# Designing a nanobody against an anti-sigma factor antagonist

The target is an anti-sigma factor antagonist from Rhodospirillales.

Target sequence: MDFKTTNTGDATEVGMTGRLEFTDHDRLRDIVELLETPGMRRFIIEMSGLEFIDSAGLGMLLILQEEAETRNIKMIVRCPPGDVRRSIDLARLGEILTLEA

Starting nanobody, numbered sequentially along the chain: QVQLQESGGGSVQAGGSLKLSCAASGRTDSIKSMGWFRQAPGQDREFVATIFRSGGTNYADSVKGRFTISRDNAKNTGYLQMNSLKPEDTAVYYCAAAERPVLGNLDLYLYWGQGTQVTVSS

Here is the predicted structure of the unmutated complex.
């Protein structure tokens, strides 16, 4: 997985491309540490460029959600219809995550 | 503990390209972010781009699509490829580093280079 960040006011958007898998733990660590950014109130995970997610990747989204909640940051996951969205839906992560199309 | 040295600055005509380098020395294993800032005469220092040790990037809107940040972790060196240069890109460019992933907030960068001049003529 590769990622780029974009800042808009008090929001930070993380655009993900490629595959989100177990081997992305260093990237996850960097993304989690971004939640320490002063003044951040919204955190957007843009998954439109993501082609694949496995169970480790789904667990990484849950870690991000928990870390954002601890810091009173609203996390939003943008995921259009497709294989990645179906994986999220099958795991019922919409009950925990704030999903948008 | 960390020293940063910029190179690659110079003069170029509008539309031209330059590549800046930032060599890090000292305790370079602690560097999680390498960034570039710039300061034009009479203006505040402004964020240009940053790259994380993991490869994640962030760019200021004014340089998106024209500038590309990169790093070579083995050489502890960061790079800024500047294409389609405009006269408003004229500034002193500073390399900066932080011990955690940080965005464009200049107060979070702990280490700074001395700067390299970039001049873009019309």
């Amino acid at each position: 997985m590769d990622f780029k960040t974009t800042n808009t006011g008090d929001a930070t958007e993380v655009g993900m491309t490629g595959r989100l898998e177990f081997t992305d733990h260093d990237r996850l660590r960097d993304i989690v540490e971004l939640l320490e950014t002063p003044g951040m109130r919204r955190f957007i995970i843009e998954m439109s460029g993501l082609e694949f997610i496995d169970s480790a990747g789904l667990g990484m989204l849950l870690i991000l959600q928990e870390e954002a909640e601890t810091r009173n940051i609203k996390m939003i996951v943008r995921c259009p219809p497709g294989d990645v969205r179906r994986s999220i839906d099958l795991a019922r992560l919409g009950e925990i995550l704030t999903l948008e199309a | 503990q960390v020293q940063l040295q910029e190179s690659g600055g110079g003069s170029v005509q509008a539309g031209g390209s330059l590549k800046l380098s930032c060599a890090a020395s000292g305790r370079t294993d602690s560097i999680k972010s390498m960034g570039w800032f710039r300061q034009a005469p009479g203006q505040d220092r402004e964020f240009v781009a940053t790259i994380f040790r993991s490869g994640g990037t962030n760019y200021a809107d004014s340089v998106k699509g024209r500038f590309t940040i990169s790093r070579d972790n083995a050489k502890n060196t960061g790079y800024l490829q500047m294409n389609s240069l405009k006269p408003e890109d004229t500034a002193v460019y500073y390399c900066a580093a932080a011990e955690r992933p940080v965005l464009g907030n200049l107060d979070l960068y702990l280490y700074w280079g001395q700067g390299t001049q970039v001049t873009v003529s019309s």

Every structure here, and every gain, loss or tie, comes from computation and not from measurement.

## The target's strand around Thr5

What does Asn58His do in the nanobody's CDR2 loop? The mutant ranks far higher than the starting design. Asn58 lies against the target's Thr5 and hydrogen-bonds to both its backbone and its side chain. Histidine preserves all of this and also reaches the target's Thr6. The likely benefit is that its ring covers more of the strand while still offering nitrogens for hydrogen bonding. This mutant becomes the parent sequence, the design on which further swaps are made.

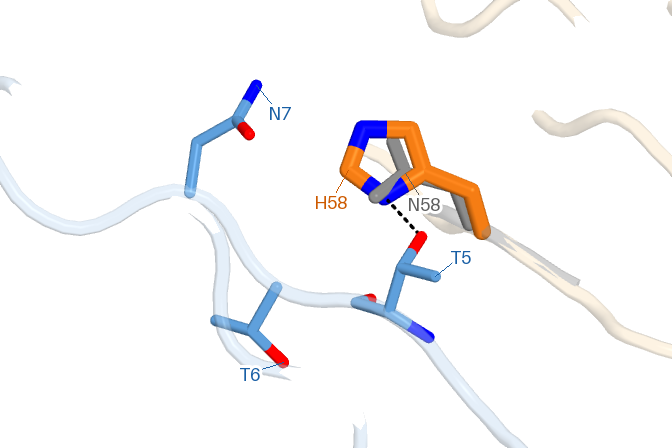
Asn58His beside the target's Thr5, Thr6 and Asn7, with the old side chain in gray, the new one in orange and target residues in blue. In every panel, a dashed line is a polar contact in that particular model; some don't hold up in repeat predictions, and the text doesn't count them.

How does Thr57Val fare next door? It is predicted to be tolerated, ranking about level with the parent sequence. The nanobody's Thr57 bonds backbone to backbone with the target's Phe3 and Thr5, much as neighboring strands do in a sheet. Valine, similar in shape, retains those bonds and adds a contact with the target's Lys4. The threonine hydroxyl appears dispensable, but with no clear gain, Thr57 stays.

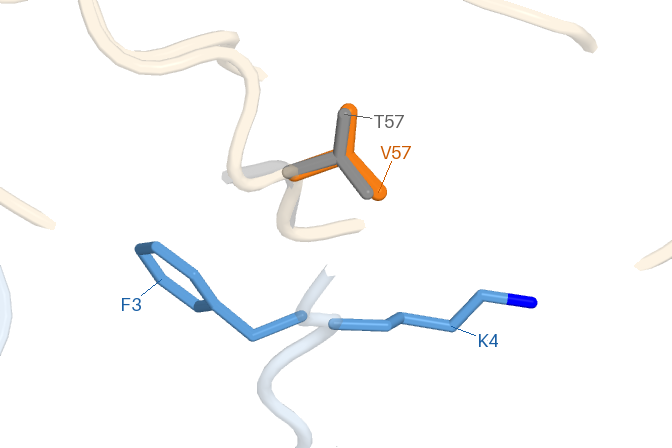
Thr57Val with the target's Phe3 and Lys4.

## CDR1 and CDR2, facing Phe3 and the helix

What happens with Gly56Arg, one step back along CDR2? Computed binding drops steeply. Gly56 only grazes the target's Phe3, and with arginine there the nanobody has no reliably modelled placement. Glycine can fit tight spaces and adopt backbone angles that other residues resist, and either property could matter right beside the strand pairing.

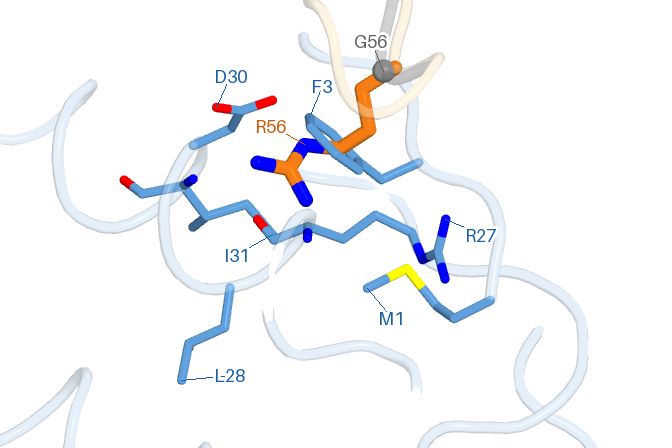
Gly56Arg laid onto the parent's pose, near target residues including Phe3, Arg27, Asp30 and Ile31.

And an aromatic ring at that spot, Gly56Tyr? This mutant ranks far below the parent sequence. In principle, tyrosine could turn the glycine's faint contact with the target's Phe3 into ring stacking, but no trustworthy complex emerges. A lightly touching residue does not necessarily have free space around it.

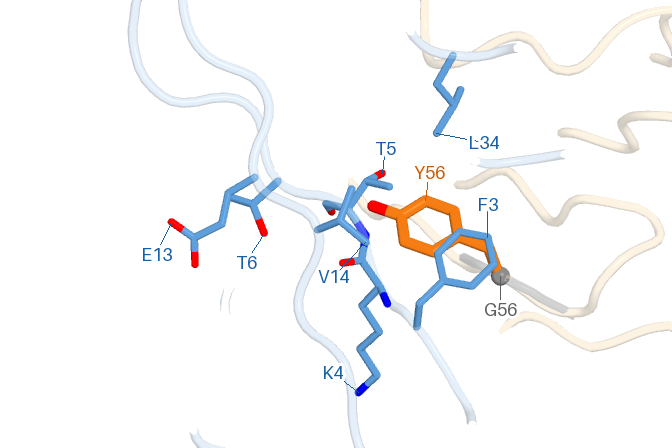
Gly56Tyr laid onto the parent's pose, near target residues including Phe3, Thr5, Val14 and Leu34.

Over in CDR1, what is the effect of Lys32Asn? Computed binding goes up sharply. The nanobody's Lys32 forms a salt bridge with Glu33 on the target's helix, whereas asparagine hydrogen-bonds to Asp30, a turn away. Giving up a charge pair may sound costly, but exposed salt bridges are often worth little, and a long lysine loses freedom when pinned down. A compact amide may simply fit this site better. The swap joins His58 in the parent sequence.

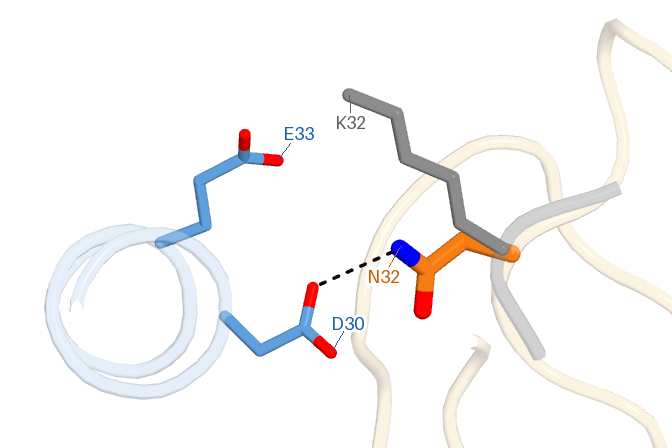
Lys32Asn with the target's Asp30 and Glu33.

With Asn32 in place, how does Gly56Gln do? It is predicted to be highly damaging. The glycine's light touch on the target's Phe3 gives way to a complex too uncertain to interpret. Glutamine is neutral and flexible, so neither a positive charge nor a stiff ring is needed to upset this position.

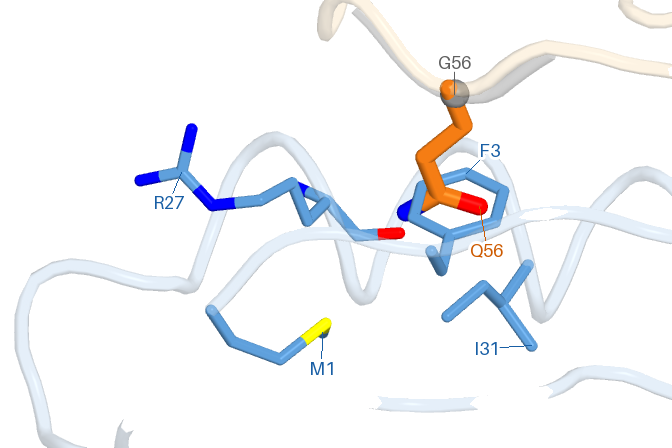
Gly56Gln laid onto the parent's pose, near the target's Met1, Phe3, Arg27 and Ile31.

What about the purely hydrophobic ring of Gly56Phe? The swap is predicted to destabilize the complex severely. Phenylalanine would seem a natural partner for the target's Phe3, which the glycine just brushes, yet no dependable binding mode appears. The result matches tyrosine's, suggesting that the hydroxyl was not the obstacle.

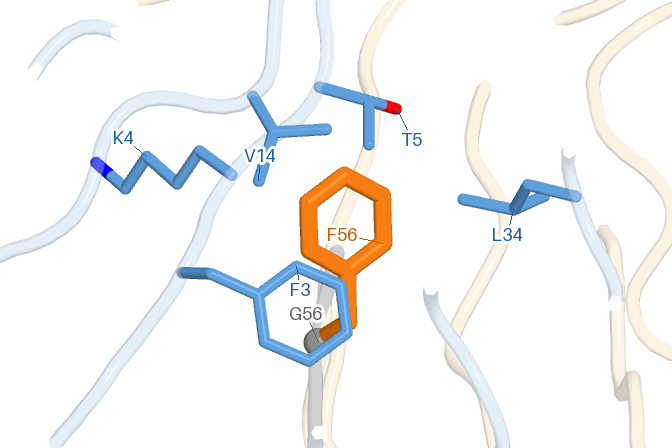
Gly56Phe laid onto the parent's pose, near the target's Phe3, Lys4, Thr5, Val14 and Leu34.

Where does Ser54Glu, also in CDR2, land? It ranks far lower. The nanobody's Ser54 nestles against the target's Asp26 and Arg27, and hydrogen-bonds to Asp30 through both its backbone and its hydroxyl. The glutamate mutant cannot be placed with confidence. Pairing with Arg27 is conceivable, but glutamate probably suffers from bringing negative charge close to the aspartates while removing a hydrogen-bond donor.

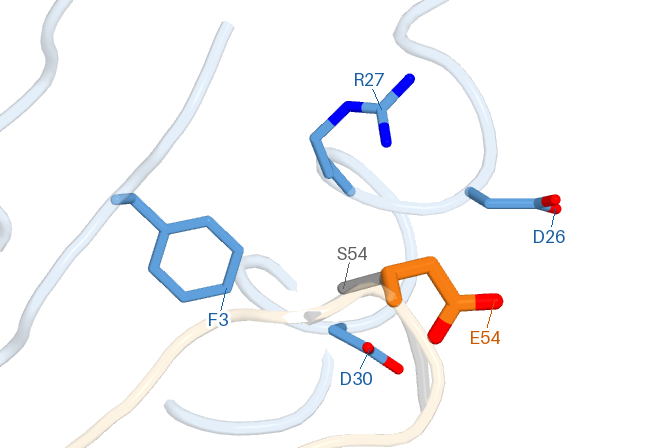
Ser54Glu laid onto the parent's pose, near the target's Phe3, Asp26, Arg27 and Asp30.

How does the same acid behave in Gly56Glu? Computed binding falls a long way. Where glycine sits lightly by the target's Phe3, glutamate leaves the docking unresolved. Positive, neutral and negative replacements now all fare alike, which points to size or backbone shape more than to charge.

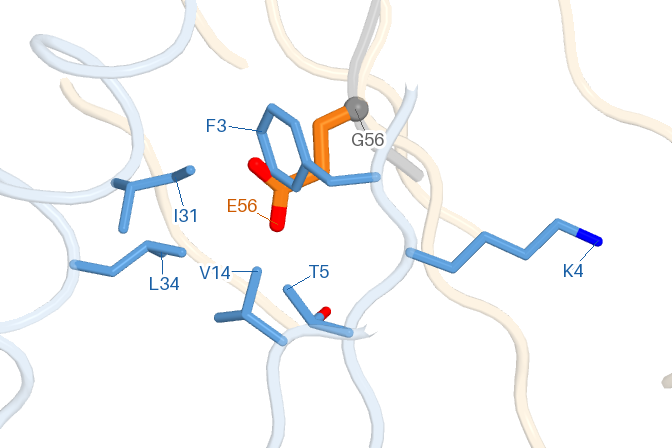
Gly56Glu laid onto the parent's pose, near target residues including Phe3, Val14, Ile31 and Leu34.

## CDR3 and CDR2, between helix and strand

Moving to CDR3, what comes of Leu103Tyr? The mutant ranks well below the parent sequence, by a large margin. The nanobody's Leu103 rests on the target's Leu34, a simple hydrophobic pairing, and with tyrosine the modelled arrangement becomes unreliable. A longer, flat ring with a polar tip may be a poor match for a spot that leucine fits.

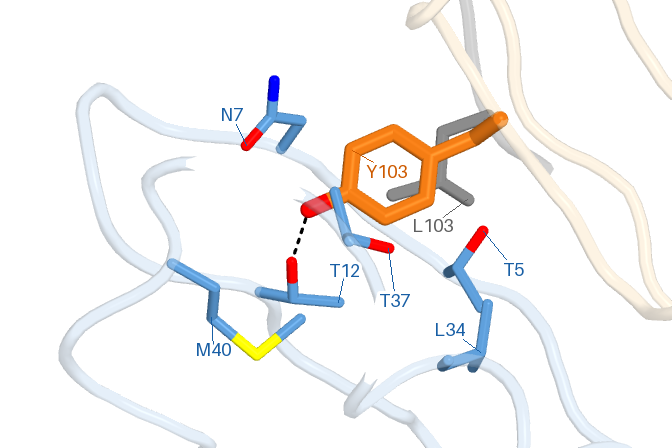
Leu103Tyr among target residues including Thr5, Asn7, Leu34 and Met40.

What if that side chain is small and polar, as in Leu103Asn? This is predicted to be very damaging. Asparagine does find partners: it hydrogen-bonds to the target's Thr5 and Asn7 and lies against Asn7, while the nanobody's His58 gains a bond to Asn7 too. The contact with the target's Leu34 disappears, however. The new bonds, which must compete with water, apparently cannot repay the lost hydrophobic packing.

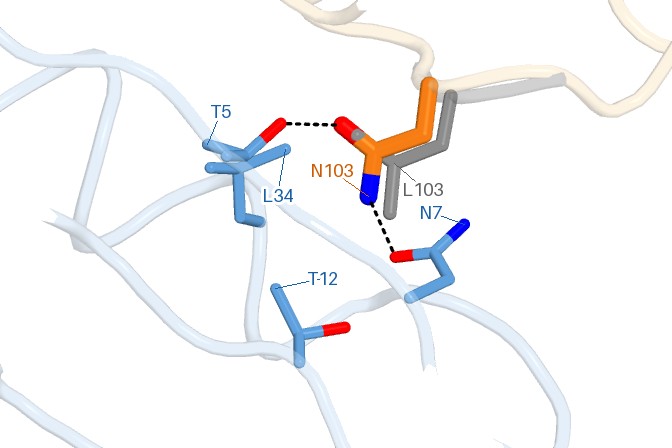
Leu103Asn with the target's Thr5, Asn7, Thr12 and Leu34.

Back at the strand pairing, how does Thr57Ala compare? It ranks lower than the parent sequence. Alanine makes the same backbone bonds to the target's Phe3 and Thr5 as threonine, so the contacts do not explain the drop. One possibility, consistent with valine being tolerated, is that a side chain branched at its first carbon helps hold this stretch in an extended shape.

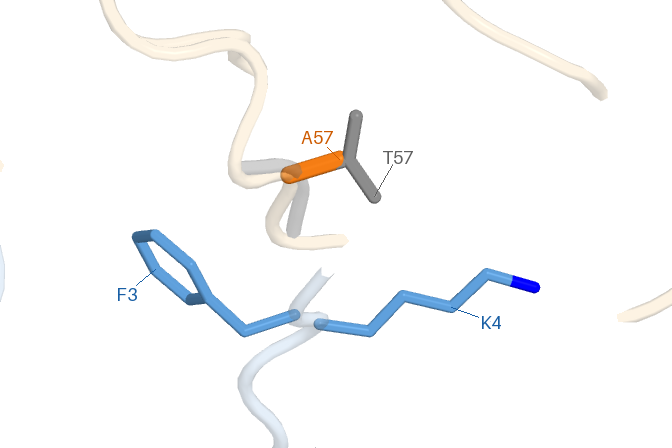
Thr57Ala with the target's Phe3 and Lys4.

What does Pro101Tyr do in CDR3? It is predicted to destabilize the complex greatly. In the parent sequence, Pro101 sits against Asp30, Glu33 and Leu34 on the target's helix, while the tyrosine mutant has no convincing placement. Proline both stiffens a loop and presents a compact nonpolar surface. The swap may spoil either role, and this mutant alone cannot separate them.

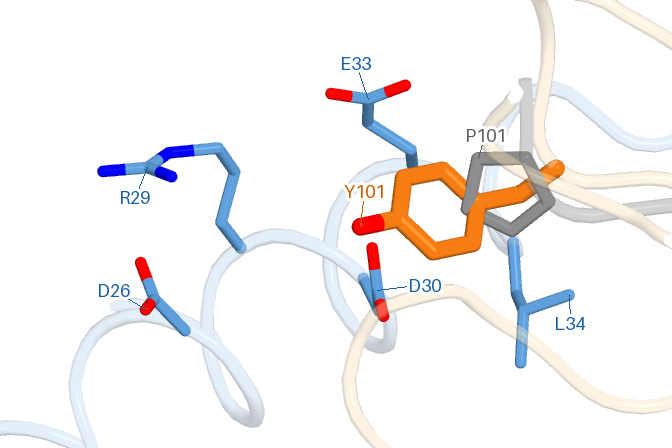
Pro101Tyr laid onto the parent's pose, near the target's Asp26, Arg29, Asp30, Glu33 and Leu34.

How is a charge received in Leu103Glu? Computed binding goes down heavily. The leucine's contact with the target's Leu34 is lost to an uncertain pose, and a carboxylate would be costly to shield from water beside a hydrophobic residue. Together with tyrosine and asparagine, this suggests that the site prefers a nonpolar side chain of about leucine's shape.

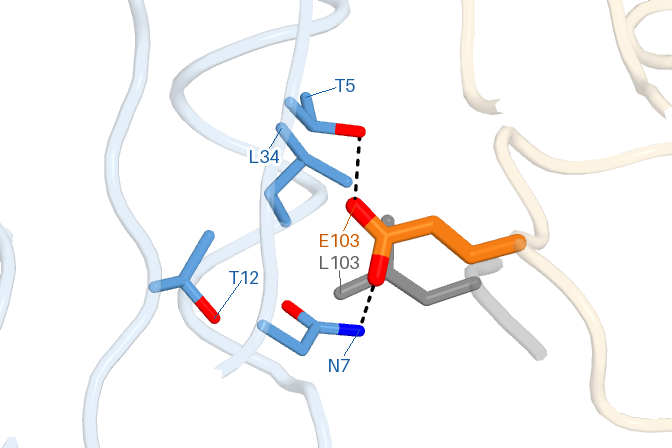
Leu103Glu with the target's Thr5, Asn7, Thr12 and Leu34.

Returning to CDR2, what is the result of Ser54Asp? It ranks far beneath the parent sequence. Aspartate is closer to serine in size than glutamate is, but it likewise cannot replace the hydroxyl as a donor to the target's Asp30, and no credible complex is modelled. The two acids together implicate charge or the missing donor, though crowding remains possible.

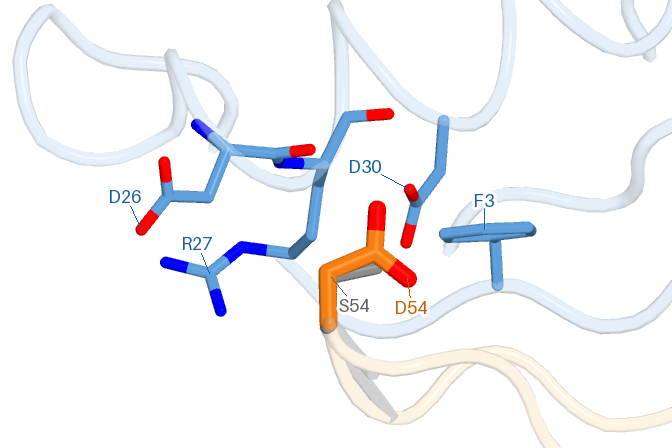
Ser54Asp laid onto the parent's pose, near the target's Phe3, Asp26, Arg27 and Asp30.

And a pliable hydrophobic chain, with Gly56Met? The prediction is again strongly damaging. Methionine often adapts to irregular cavities, yet exchanging it for the glycine beside the target's Phe3 leaves the nanobody's position in doubt. Every replacement tried here is much larger than glycine, so lack of room and a need for unusual backbone angles both remain plausible.

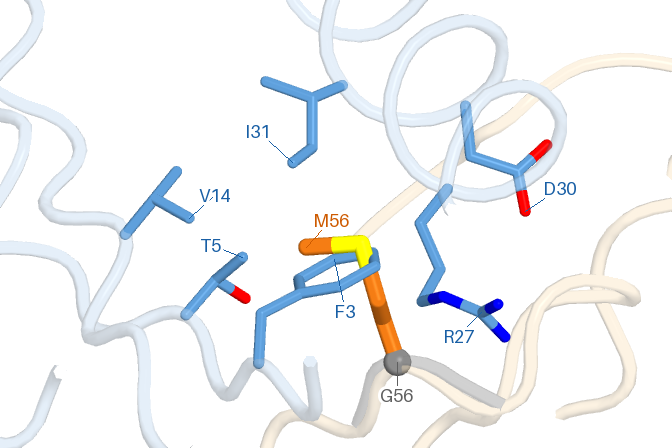
Gly56Met laid onto the parent's pose, near target residues including Phe3, Val14, Arg27 and Ile31.

## The helix face at Asp30 and Leu34

How does Asn32Ser play out in CDR1? Computed binding goes down. The nanobody's Asn32 hydrogen-bonds to the target's Asp30, whereas serine makes only glancing contact with it. Serine can donate a hydrogen bond but is probably too short here. With lysine engaging Glu33 instead, asparagine seems to have the best reach of the three for Asp30.

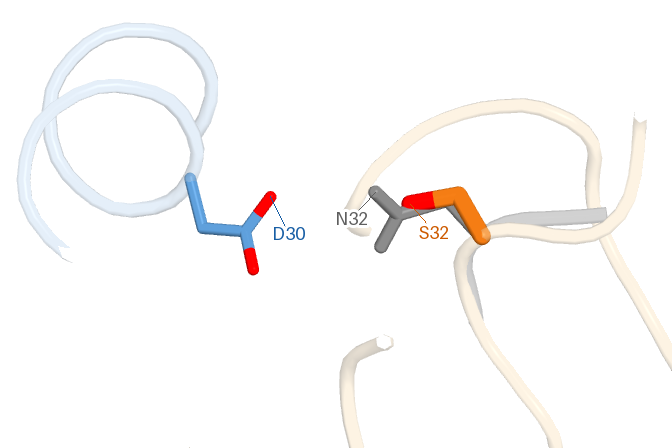
Asn32Ser with the target's Asp30.

What does an added hydroxyl do in Phe52Tyr? The mutant ranks lower. The nanobody's Phe52, in CDR2, presses against the target's Phe3 and Leu34, linking strand and helix. Tyrosine keeps the same partners, so the contacts give no direct explanation. Its hydroxyl may be partly buried with nothing to bond to.

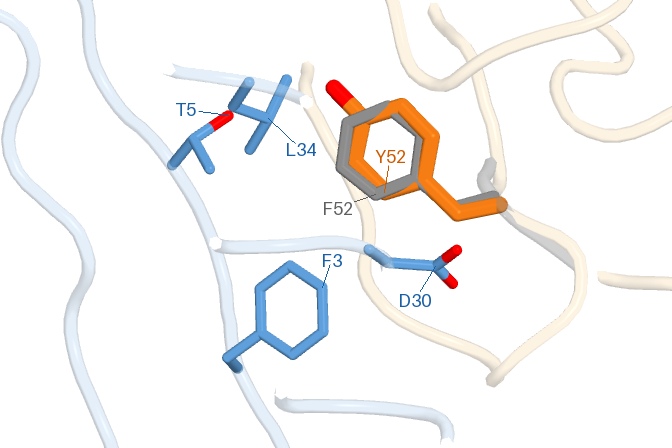
Phe52Tyr with the target's Phe3, Thr5, Asp30 and Leu34.

## What this target wants from a binder

The best design carries Lys32Asn+Asn58His. It ranks far higher than the starting nanobody, and its interface is predicted with confidence.

Final sequence: QVQLQESGGGSVQAGGSLKLSCAASGRTDSINSMGWFRQAPGQDREFVATIFRSGGTHYADSVKGRFTISRDNAKNTGYLQMNSLKPEDTAVYYCAAAERPVLGNLDLYLYWGQGTQVTVSS

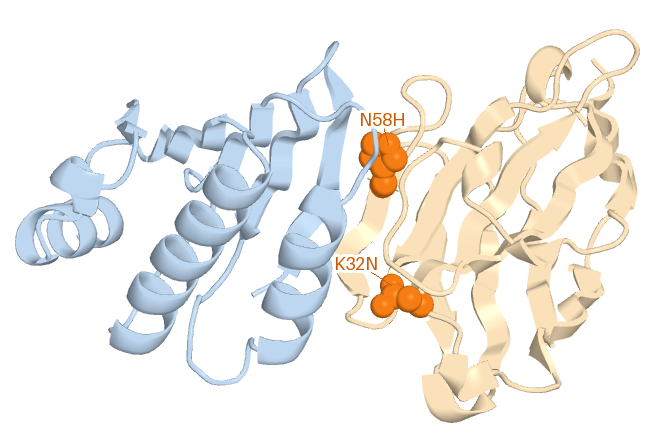
The whole final complex, with the target in pale blue, the nanobody in pale orange and the side chains changed from the start as orange spheres.

Along the target's strand, the predictions favor backbone pairing with Phe3 and Thr5, supplied by a branched threonine or valine at binder position 57. At position 58 they favor histidine, which bonds to the target's Thr5 and extends over Thr6.

On the helix, they favor neutral hydrogen-bond donors of suitable length for the target's Asp30, namely the binder's Asn32 and Ser54. Around the target's Leu34 they favor nonpolar side chains: the binder's Phe52, which also meets Phe3, along with Pro101 and Leu103. The binder's Leu108 contacts the target's Pro38 as well, though its importance is untested.

The predictions argue most strongly against large replacements for the binder's Gly56, acids at 54, tyrosine at 101, and polar or charged substitutes for Leu103, even one that adds hydrogen bonds. Shortening position 32 to serine or 57 to alanine, or adding a hydroxyl to Phe52, carries a smaller but clear predicted cost.